The target is the mRNA interferase HigB from Morganellaceae.

Target sequence: MHVISKDPFEKAARDFPNDADAIIAMYKQLKEKDFENPAELRNQFPSLDNFKYRNKWWVIDIGGQNLRMIAYIHFVNKRLYVKHIATHAEYDKLTKQYRETKE

Starting minibinder sequence: MSDAEIIQAAIDADMEPFEDKMDLAVIELKKEGYAGYSDEELDEMAQRIIARIVRRDPRLATDLEAFRAQLRRELQ

Backbone model:
């Protein structure tokens, strides 16, 4: 898929050096092939789940579950937009914020 | 702001209007003779055009019809 952009992955790899290999592997795996639907994406990333408070937003755990990627995914156009790469604590805070500002 | 910063700010603000601008830009690029480029190349070209337009007139970040008109002028 076209991953927009690489910058959040590079920043996360710098901020979380112990997770850097898993972060870069996820970017590479997302970029290397197209996924037609959520089922195909879940075959590659079993932790794939909907983000409850926004339509077409998805969550994938990175590596050993220290980090979560929140992304908007348009499967028809093969575009994945990185919203956040967050720790569990940041994820909980973001979840509250998006729940209170549901679009 | 850099192109990357403008694009990330647009993504952070509102995804549906940004996806609409990306789709419009790729469609207009294909009409103007860029149909032979890869999907990734077209998306990168679209991001550069969106960033240029929004940098010059920030109001076009939220006005899809004005954005479309400016997009067509940029590609003539």
């Amino acid at each position: 898929m076209h991953v927009i952009s690489k910058d959040p992955f590079e920043k996360a790899a710098r901020d979380f050096p112990n997770d850097a290999d898993a972060i870069i592997a996820m970017y590479k795996q997302l970029k290397e092939k197209d996924f037609e639907n959520p089922a195909e994406l879940r075959n590659q990333f079993p932790s794939l789940d909907n983000f409850k408070y926004r339509n077409k937003w998805w969550v994938i755990d990175i590596g050993g579950q220290n980090l979560r990627m929140i992304a908007y995914i348009h499967f028809v156009n093969k575009r994945l937009y990185v919203k956040h790469i967050a720790t569990h604590a940041e994820y909980d805070k973001l979840t509250k914020q998006y729940r209170e500002t549901k679009e | 702001m850099s192109d990357a910063e403008i694009i990330q700010a647009a993504i952070d603000a509102d995804m549906e209007p940004f996806e609409d601008k990306m789709d419009l830009a790729v469609i207009e690029l294909k009409k103007e003779g860029y149909a032979g480029y890869s999907d990734e190349e077209l998306d990168e070209m679209a991001q550069r055009i969106i960033a240029r337009i929004v940098r010059r007139d920030p109001r076009l970040a939220t006005d899809l019809e004005a954005f479309r008109a400016q997009l067509r002028r940029e590609l003539q």

All the structures and changes in binding below are computed predictions, not measurements.

## Trial 1: positions 12 and 19

If the starting binder gets tryptophan in place of Asp12 and phenylalanine in place of Glu19, it is predicted to bind less strongly, so neither is kept. In the parent, Asp12 only grazes the target's Lys83. Glu19, on helix 2, does much more: it rests against the target's His74 and Tyr81, hydrogen bonds to Asn77 and Tyr81, and forms a salt bridge with Arg79. Phenylalanine cannot supply those polar bonds, which is a likely cause, but the variant has no reliable pose and the two substitutions can't be separated.

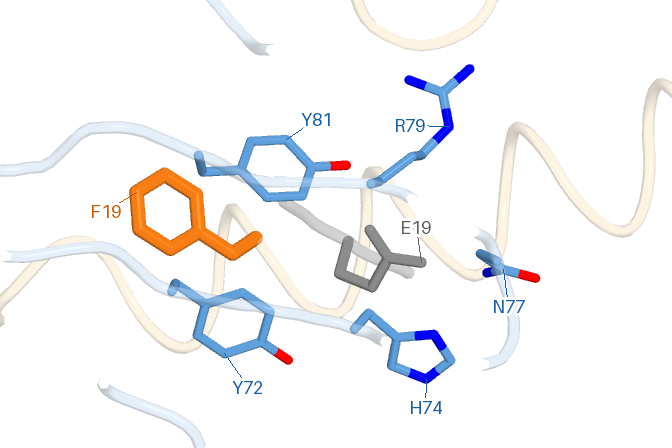
Phenylalanine (orange) in place of Glu19 (gray), with the target's Tyr72, His74, Asn77, Arg79 and Tyr81 in blue. Only one of the repeated predictions is pictured each time, with dashes for its possible hydrogen bonds; some don't hold up in repeat predictions, and the text doesn't count them.

## Trial 2: position 19

Tyrosine in place of Glu19 yields a binder predicted to be about equivalent to the parent, which stays. The polar bonds go, and the new ring lies against the target's Tyr72 and Tyr81. Nearby, the binder's Met15 trades the target's Tyr81 for Trp57, and the binder's Glu16 lets go of target Tyr72. Aromatic packing may roughly repay what is lost.

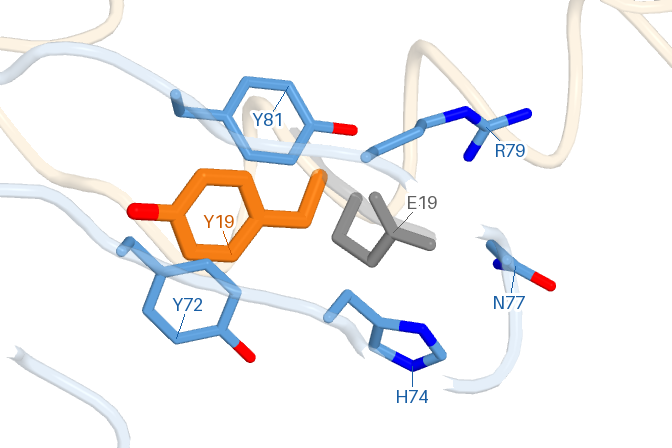
Tyrosine in place of Glu19, among the target's Tyr72, His74, Asn77, Arg79 and Tyr81.

## Trial 3: positions 16 and 24

Judged against the parent, the variant with methionine in place of Glu16 and alanine in place of Leu24 has a firmer predicted hold, and it becomes the new parent. The contacts don't explain why. Glu16 forms a salt bridge with the target's Lys56 and both packs against and hydrogen bonds to its Tyr72, whereas Met16 finds no lasting partner. Position 24, also on helix 2, has no consistent target contact either way, and the binder's Met15 loses its packing against target Lys83.

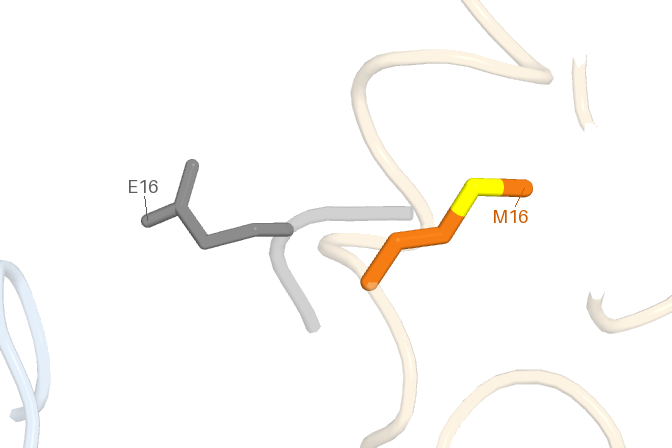
Methionine in place of Glu16, with the old binder laid onto the new pose and no target residue near enough to draw.

## Trial 4: positions 15 and 23

Proline in place of Met15, together with threonine in place of Asp23, is worth a look because it improves predicted binding. Both helix 2 substitutions carry forward. Met15 only brushes the target's Glu103, while the compact proline ring sits against its Trp57, Tyr72 and Lys83. Asp23 hardly reaches the target's Asn77 and Arg79, while threonine hydrogen bonds to both. The binder's Met16 also settles onto target Tyr72. Either substitution could account for the gain.

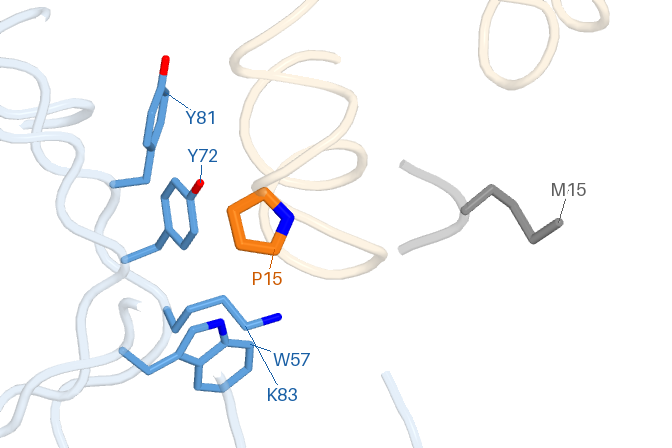
Proline in place of Met15, with the old binder laid onto the new pose beside the target's Trp57, Tyr72, Tyr81 and Lys83.

## Trial 5: positions 18 and 22

With histidine in place of Phe18 and glutamate in place of Met22, the binder is expected to bind far less strongly, and the parent stays. On helix 2, Phe18 leans on the target's Tyr81, and Met22 lies against the target's Arg79. The variant can't be placed with confidence. Making both side chains polar plausibly spoils that packing, even though glutamate could in principle pair with arginine.

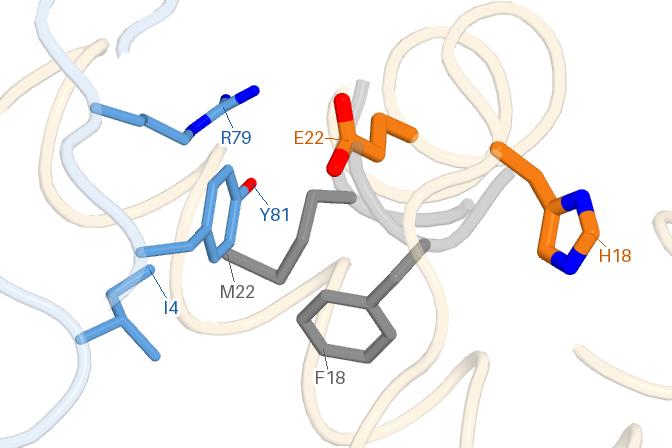
Histidine in place of Phe18 and glutamate in place of Met22, laid onto the parent's pose near the target's Ile4, Arg79 and Tyr81.

## Trial 6: position 18

Leucine in place of Phe18, applied alone, yields a much looser binder in the prediction and is not kept. No dependable pose emerges. Leucine is still hydrophobic, but it is smaller and has no flat ring, so this particular parent may rely on the way phenylalanine meets the target's Tyr81.

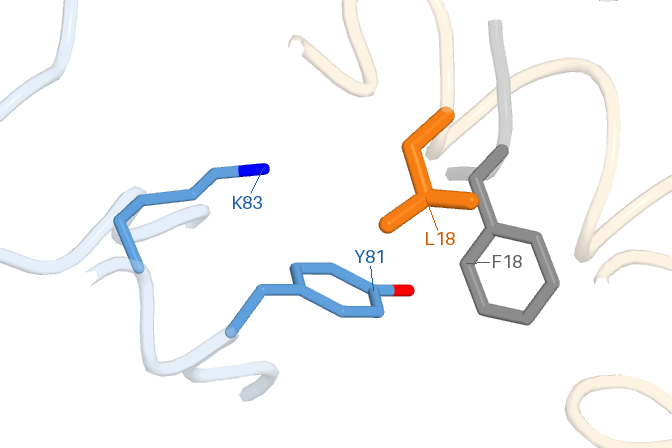
Leucine in place of Phe18, beside the target's Tyr81 and Lys83.

## Trial 7: position 11

Compared with the parent, the variant with glutamine in place of Ile11 has a far looser modelled hold, so isoleucine stays. Both versions of this helix 1 residue touch the target's Tyr81 and make a backbone hydrogen bond to its Lys83, and the binder's Met16 even adds contact with target Lys56. The contacts don't account for the drop, though holding a polar amide in a hydrophobic spot may be costly.

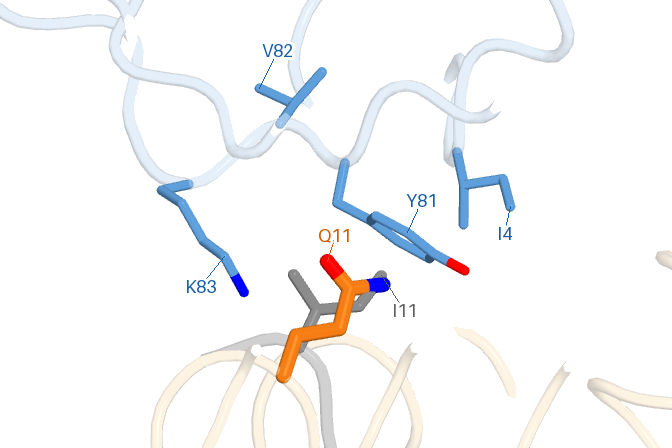
Glutamine in place of Ile11, with the target's Ile4, Tyr81, Val82 and Lys83.

## Trial 8: position 47

Isoleucine in place of Gln47 deserves a look because it improves computed binding, and it joins the parent. Glutamine at this helix 3 position only skims the target's Ile4, whereas isoleucine packs against it. A branched hydrocarbon is probably the better match for that nonpolar strand residue.

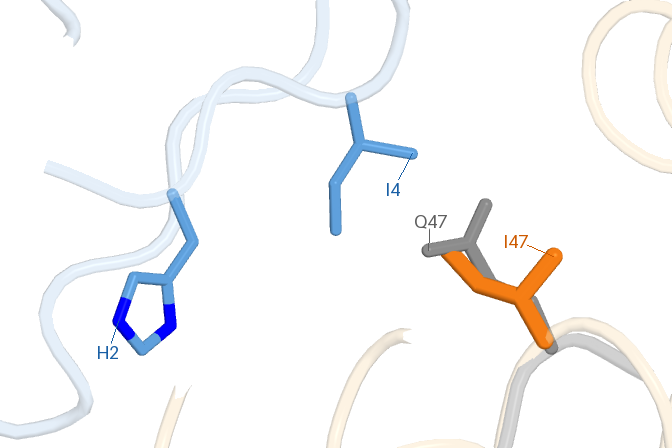
Isoleucine in place of Gln47, next to the target's His2 and Ile4.

## Trial 9: position 26

If the binder takes tryptophan in place of Val26, it is predicted to bind far less strongly, so valine stays. Val26 sits on helix 2, just within reach of the target's Arg79, and the variant has no trustworthy pose. A bulky indole may crowd that arginine, which the binder's Glu19, Met22, Thr23 and Asp43 already engage.

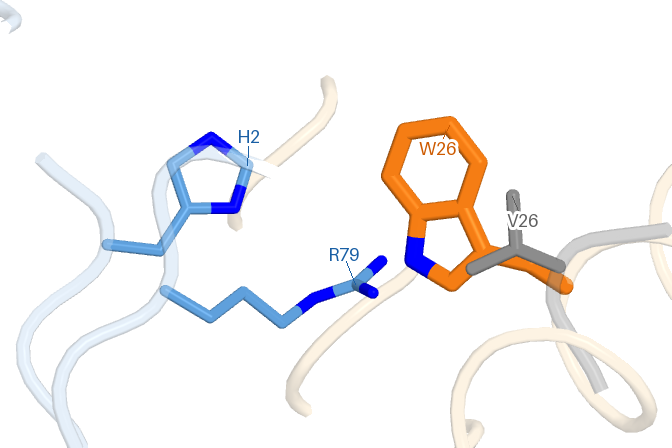
Tryptophan in place of Val26, near the target's His2 and Arg79.

## Trial 10: positions 8 and 39

Valine in place of Gln8 plus asparagine in place of Asp39 yields a far looser predicted binder, and both are dropped. Gln8, on helix 1, hydrogen bonds to the backbone of the target's Val82, which a valine side chain cannot do. Asp39, on helix 3, has no regular target partner. That makes position 8 the likelier cause, although the substitutions come together and there is no convincing pose to inspect.

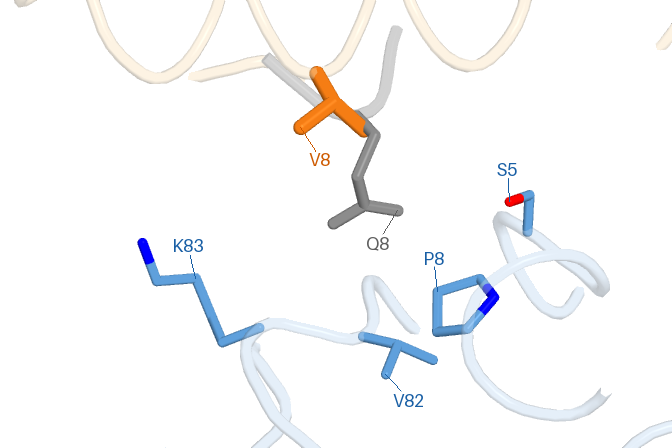
Valine in place of Gln8, laid onto the parent's pose with the target's Ser5, Pro8, Val82 and Lys83.

## Trial 11: positions 11 and 16

Set against the parent, the variant with methionine in place of Ile11 and aspartate in place of Met16 has a much looser predicted grip and is set aside. Met11 keeps the packing against the target's Ile4 and Tyr81 and the backbone bond to its Lys83. Asp16 still touches target Tyr72, adding a hydrogen bond to it and a salt bridge with target Lys56. Elsewhere, however, the binder's Gln8 loses its bond to target Val82, and the binder's Ile47 comes off target Ile4. Those losses may outweigh the local gains.

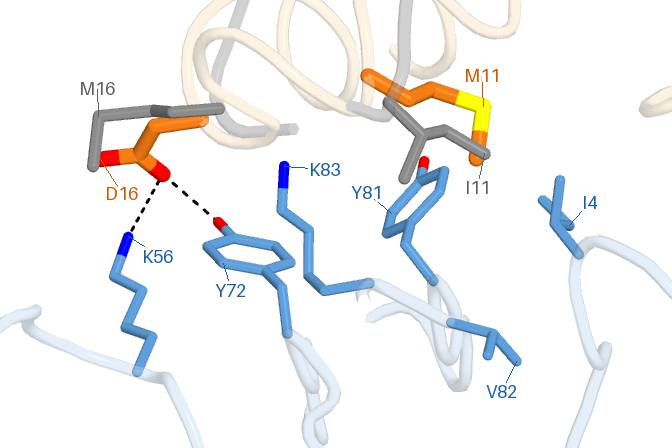
Methionine in place of Ile11 and aspartate in place of Met16, with the target's Ile4, Lys56, Tyr72, Tyr81, Val82 and Lys83.

## Trial 12: positions 15 and 39

Methionine in place of Pro15, together with glutamate in place of Asp39, is worth a look because it sharply impairs predicted binding. Neither is kept. Proline's packing against the target's Trp57, Tyr72 and Lys83 disappears, Met15 makes no stable contact, and the binder's Met16 leaves target Tyr72. Glu39 merely grazes target His2. A new salt bridge from the binder's Asp14 to target Arg54 apparently doesn't compensate.

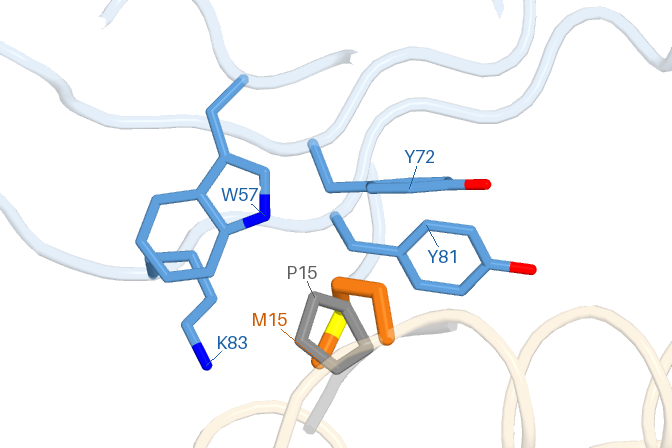
Methionine in place of Pro15, beside the target's Trp57, Tyr72, Tyr81 and Lys83.

## Trial 13: positions 15 and 18

Given methionine in place of both Pro15 and Phe18, the binder is expected to bind less strongly, so the parent stands. Met18 preserves the contact with the target's Tyr81, and the binder's Ile11 gains packing against target Lys83. Met15 again makes none of proline's contacts, which seems the likelier source of the loss.

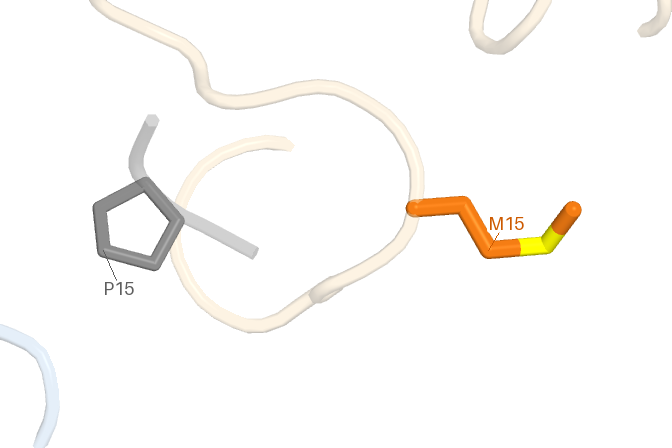
Methionine in place of Pro15, with the old binder laid onto the new pose and no target residue close enough to show.

## Trial 14: position 23

Tyrosine in place of Thr23 yields a binder modelled as far looser, and threonine stays. Threonine hydrogen bonds to the target's Asn77 and Arg79, while tyrosine scarcely touches them. Both carry a hydroxyl, but tyrosine probably holds it too far from the helix to make those bonds.

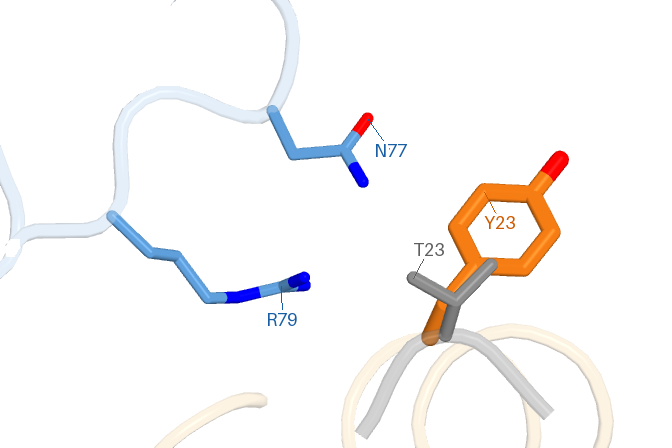
Tyrosine in place of Thr23, by the target's Asn77 and Arg79.

## Trial 15: position 19

Judged against the parent, the variant with phenylalanine in place of Glu19 has a far looser computed hold and is dropped. It has no reliable pose. The likely cost is glutamate's hydrogen bonds to the target's Asn77 and Tyr81 and its salt bridge with target Arg79. That may not be the whole story, since tyrosine gives those up at about no cost in trial 2. Its hydroxyl may suit this partly polar site better, or the earlier parent may be more accommodating.

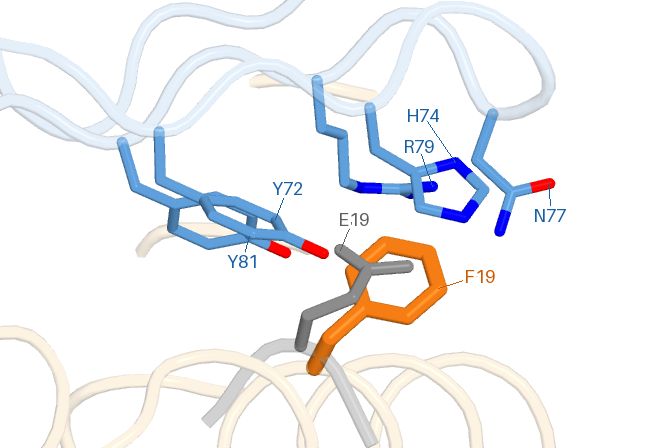
Phenylalanine in place of Glu19, among the target's Tyr72, His74, Asn77, Arg79 and Tyr81.

## Trial 16: position 15

Methionine in place of Pro15, on its own, merits a look because it greatly impairs predicted binding. Proline stays. The packing against the target's Trp57, Tyr72 and Lys83 is lost, as is the contact between the binder's Met16 and target Tyr72. This isolates the value of proline, whose rigid ring may both fit the aromatic patch and shape the start of helix 2. The milder loss in trial 13 hints that Met18 softens the damage.

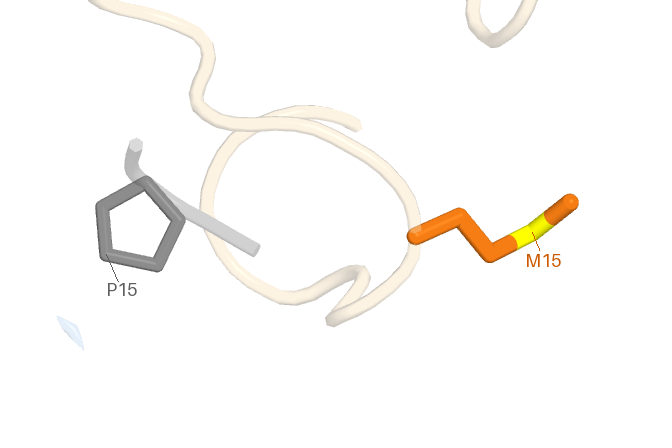
Methionine in place of Pro15, with the old binder overlaid on the new pose and no target residue within drawing range.

## Trial 17: positions 16 and 18

If the binder gets glutamate in place of Met16 and leucine in place of Phe18, it is predicted to bind more strongly, and both are kept. Like the residues they replace, Glu16 rests on the target's Tyr72 and Leu18 on the target's Tyr81. The earlier salt bridge with target Lys56 does not return. The gains lie next door, where the binder's Ile11 now packs against target Lys83 and the binder's Pro15 against target Tyr81.

Leucine alone is predicted to be very harmful in trial 6, so context evidently matters. With Glu16 and Ile47 both now present, the smaller side chain may let its neighbours settle closer, but neither substitution can take the credit alone.

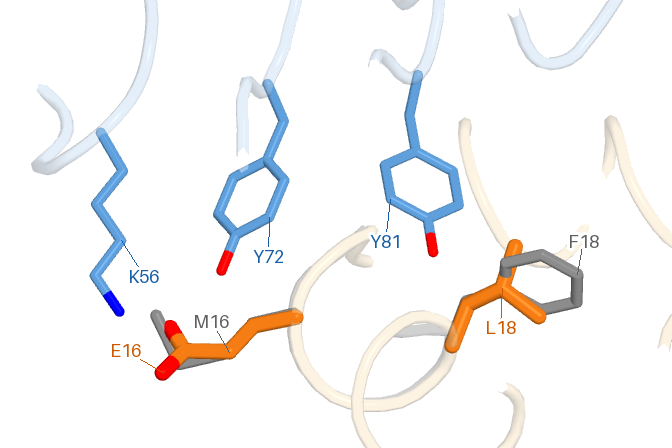
Glutamate in place of Met16 and leucine in place of Phe18, with the target's Lys56, Tyr72 and Tyr81.

## The final design and what HigB wants

The trial 17 variant is the best overall and is predicted to bind far better than the start, with a confidently modelled interface. It differs from the start by Pro15, Leu18, Thr23, Ala24 and Ile47.

Final sequence: MSDAEIIQAAIDADPEPLEDKMTAAVIELKKEGYAGYSDEELDEMAIRIIARIVRRDPRLATDLEAFRAQLRRELQ

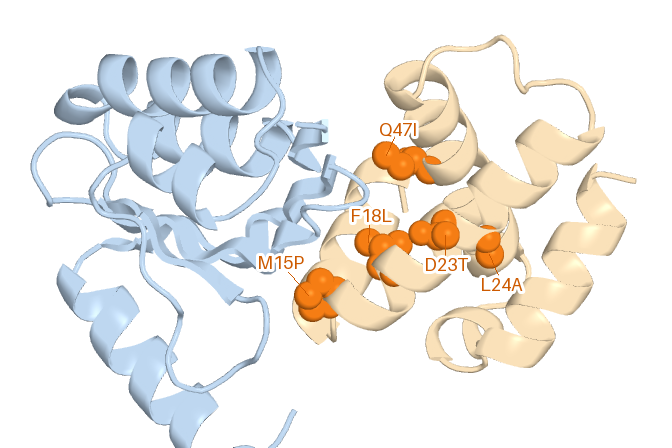
The whole final complex, with the target pale blue, the binder pale orange and the side chains that differ from the start as orange spheres.

The predictions favor nonpolar packing across the target's strands. That means isoleucine at binder position 11 against the target's Ile4, Tyr81 and Lys83, proline at 15 against its Tyr72, Tyr81 and Lys83, and isoleucine at 47 against its Ile4. Binder position 18 wants a hydrophobic side chain on target Tyr81, with the choice of phenylalanine or leucine depending on the rest of the binder. Position 16 also seems to depend on context, and a salt bridge from there to target Lys56 is not required.

Around the target's Asn77 and Arg79, the predictions favor polar groups of suitable reach: glutamate at binder position 19 and threonine at 23, with Met22 packing alongside. The binder's Gln8 adds a hydrogen bond to the backbone of target Val82. The binder's Glu40 and Asp43 form salt bridges with the target's Lys31 and Arg79 respectively, though no trial varies them.

On the same predictions, the binder should avoid glutamine at 11, methionine at 15, phenylalanine at 19, and large aromatics at 23 or 26. Making 18 and 22 polar together also looks costly, as does valine at 8, which is tried only as part of a pair.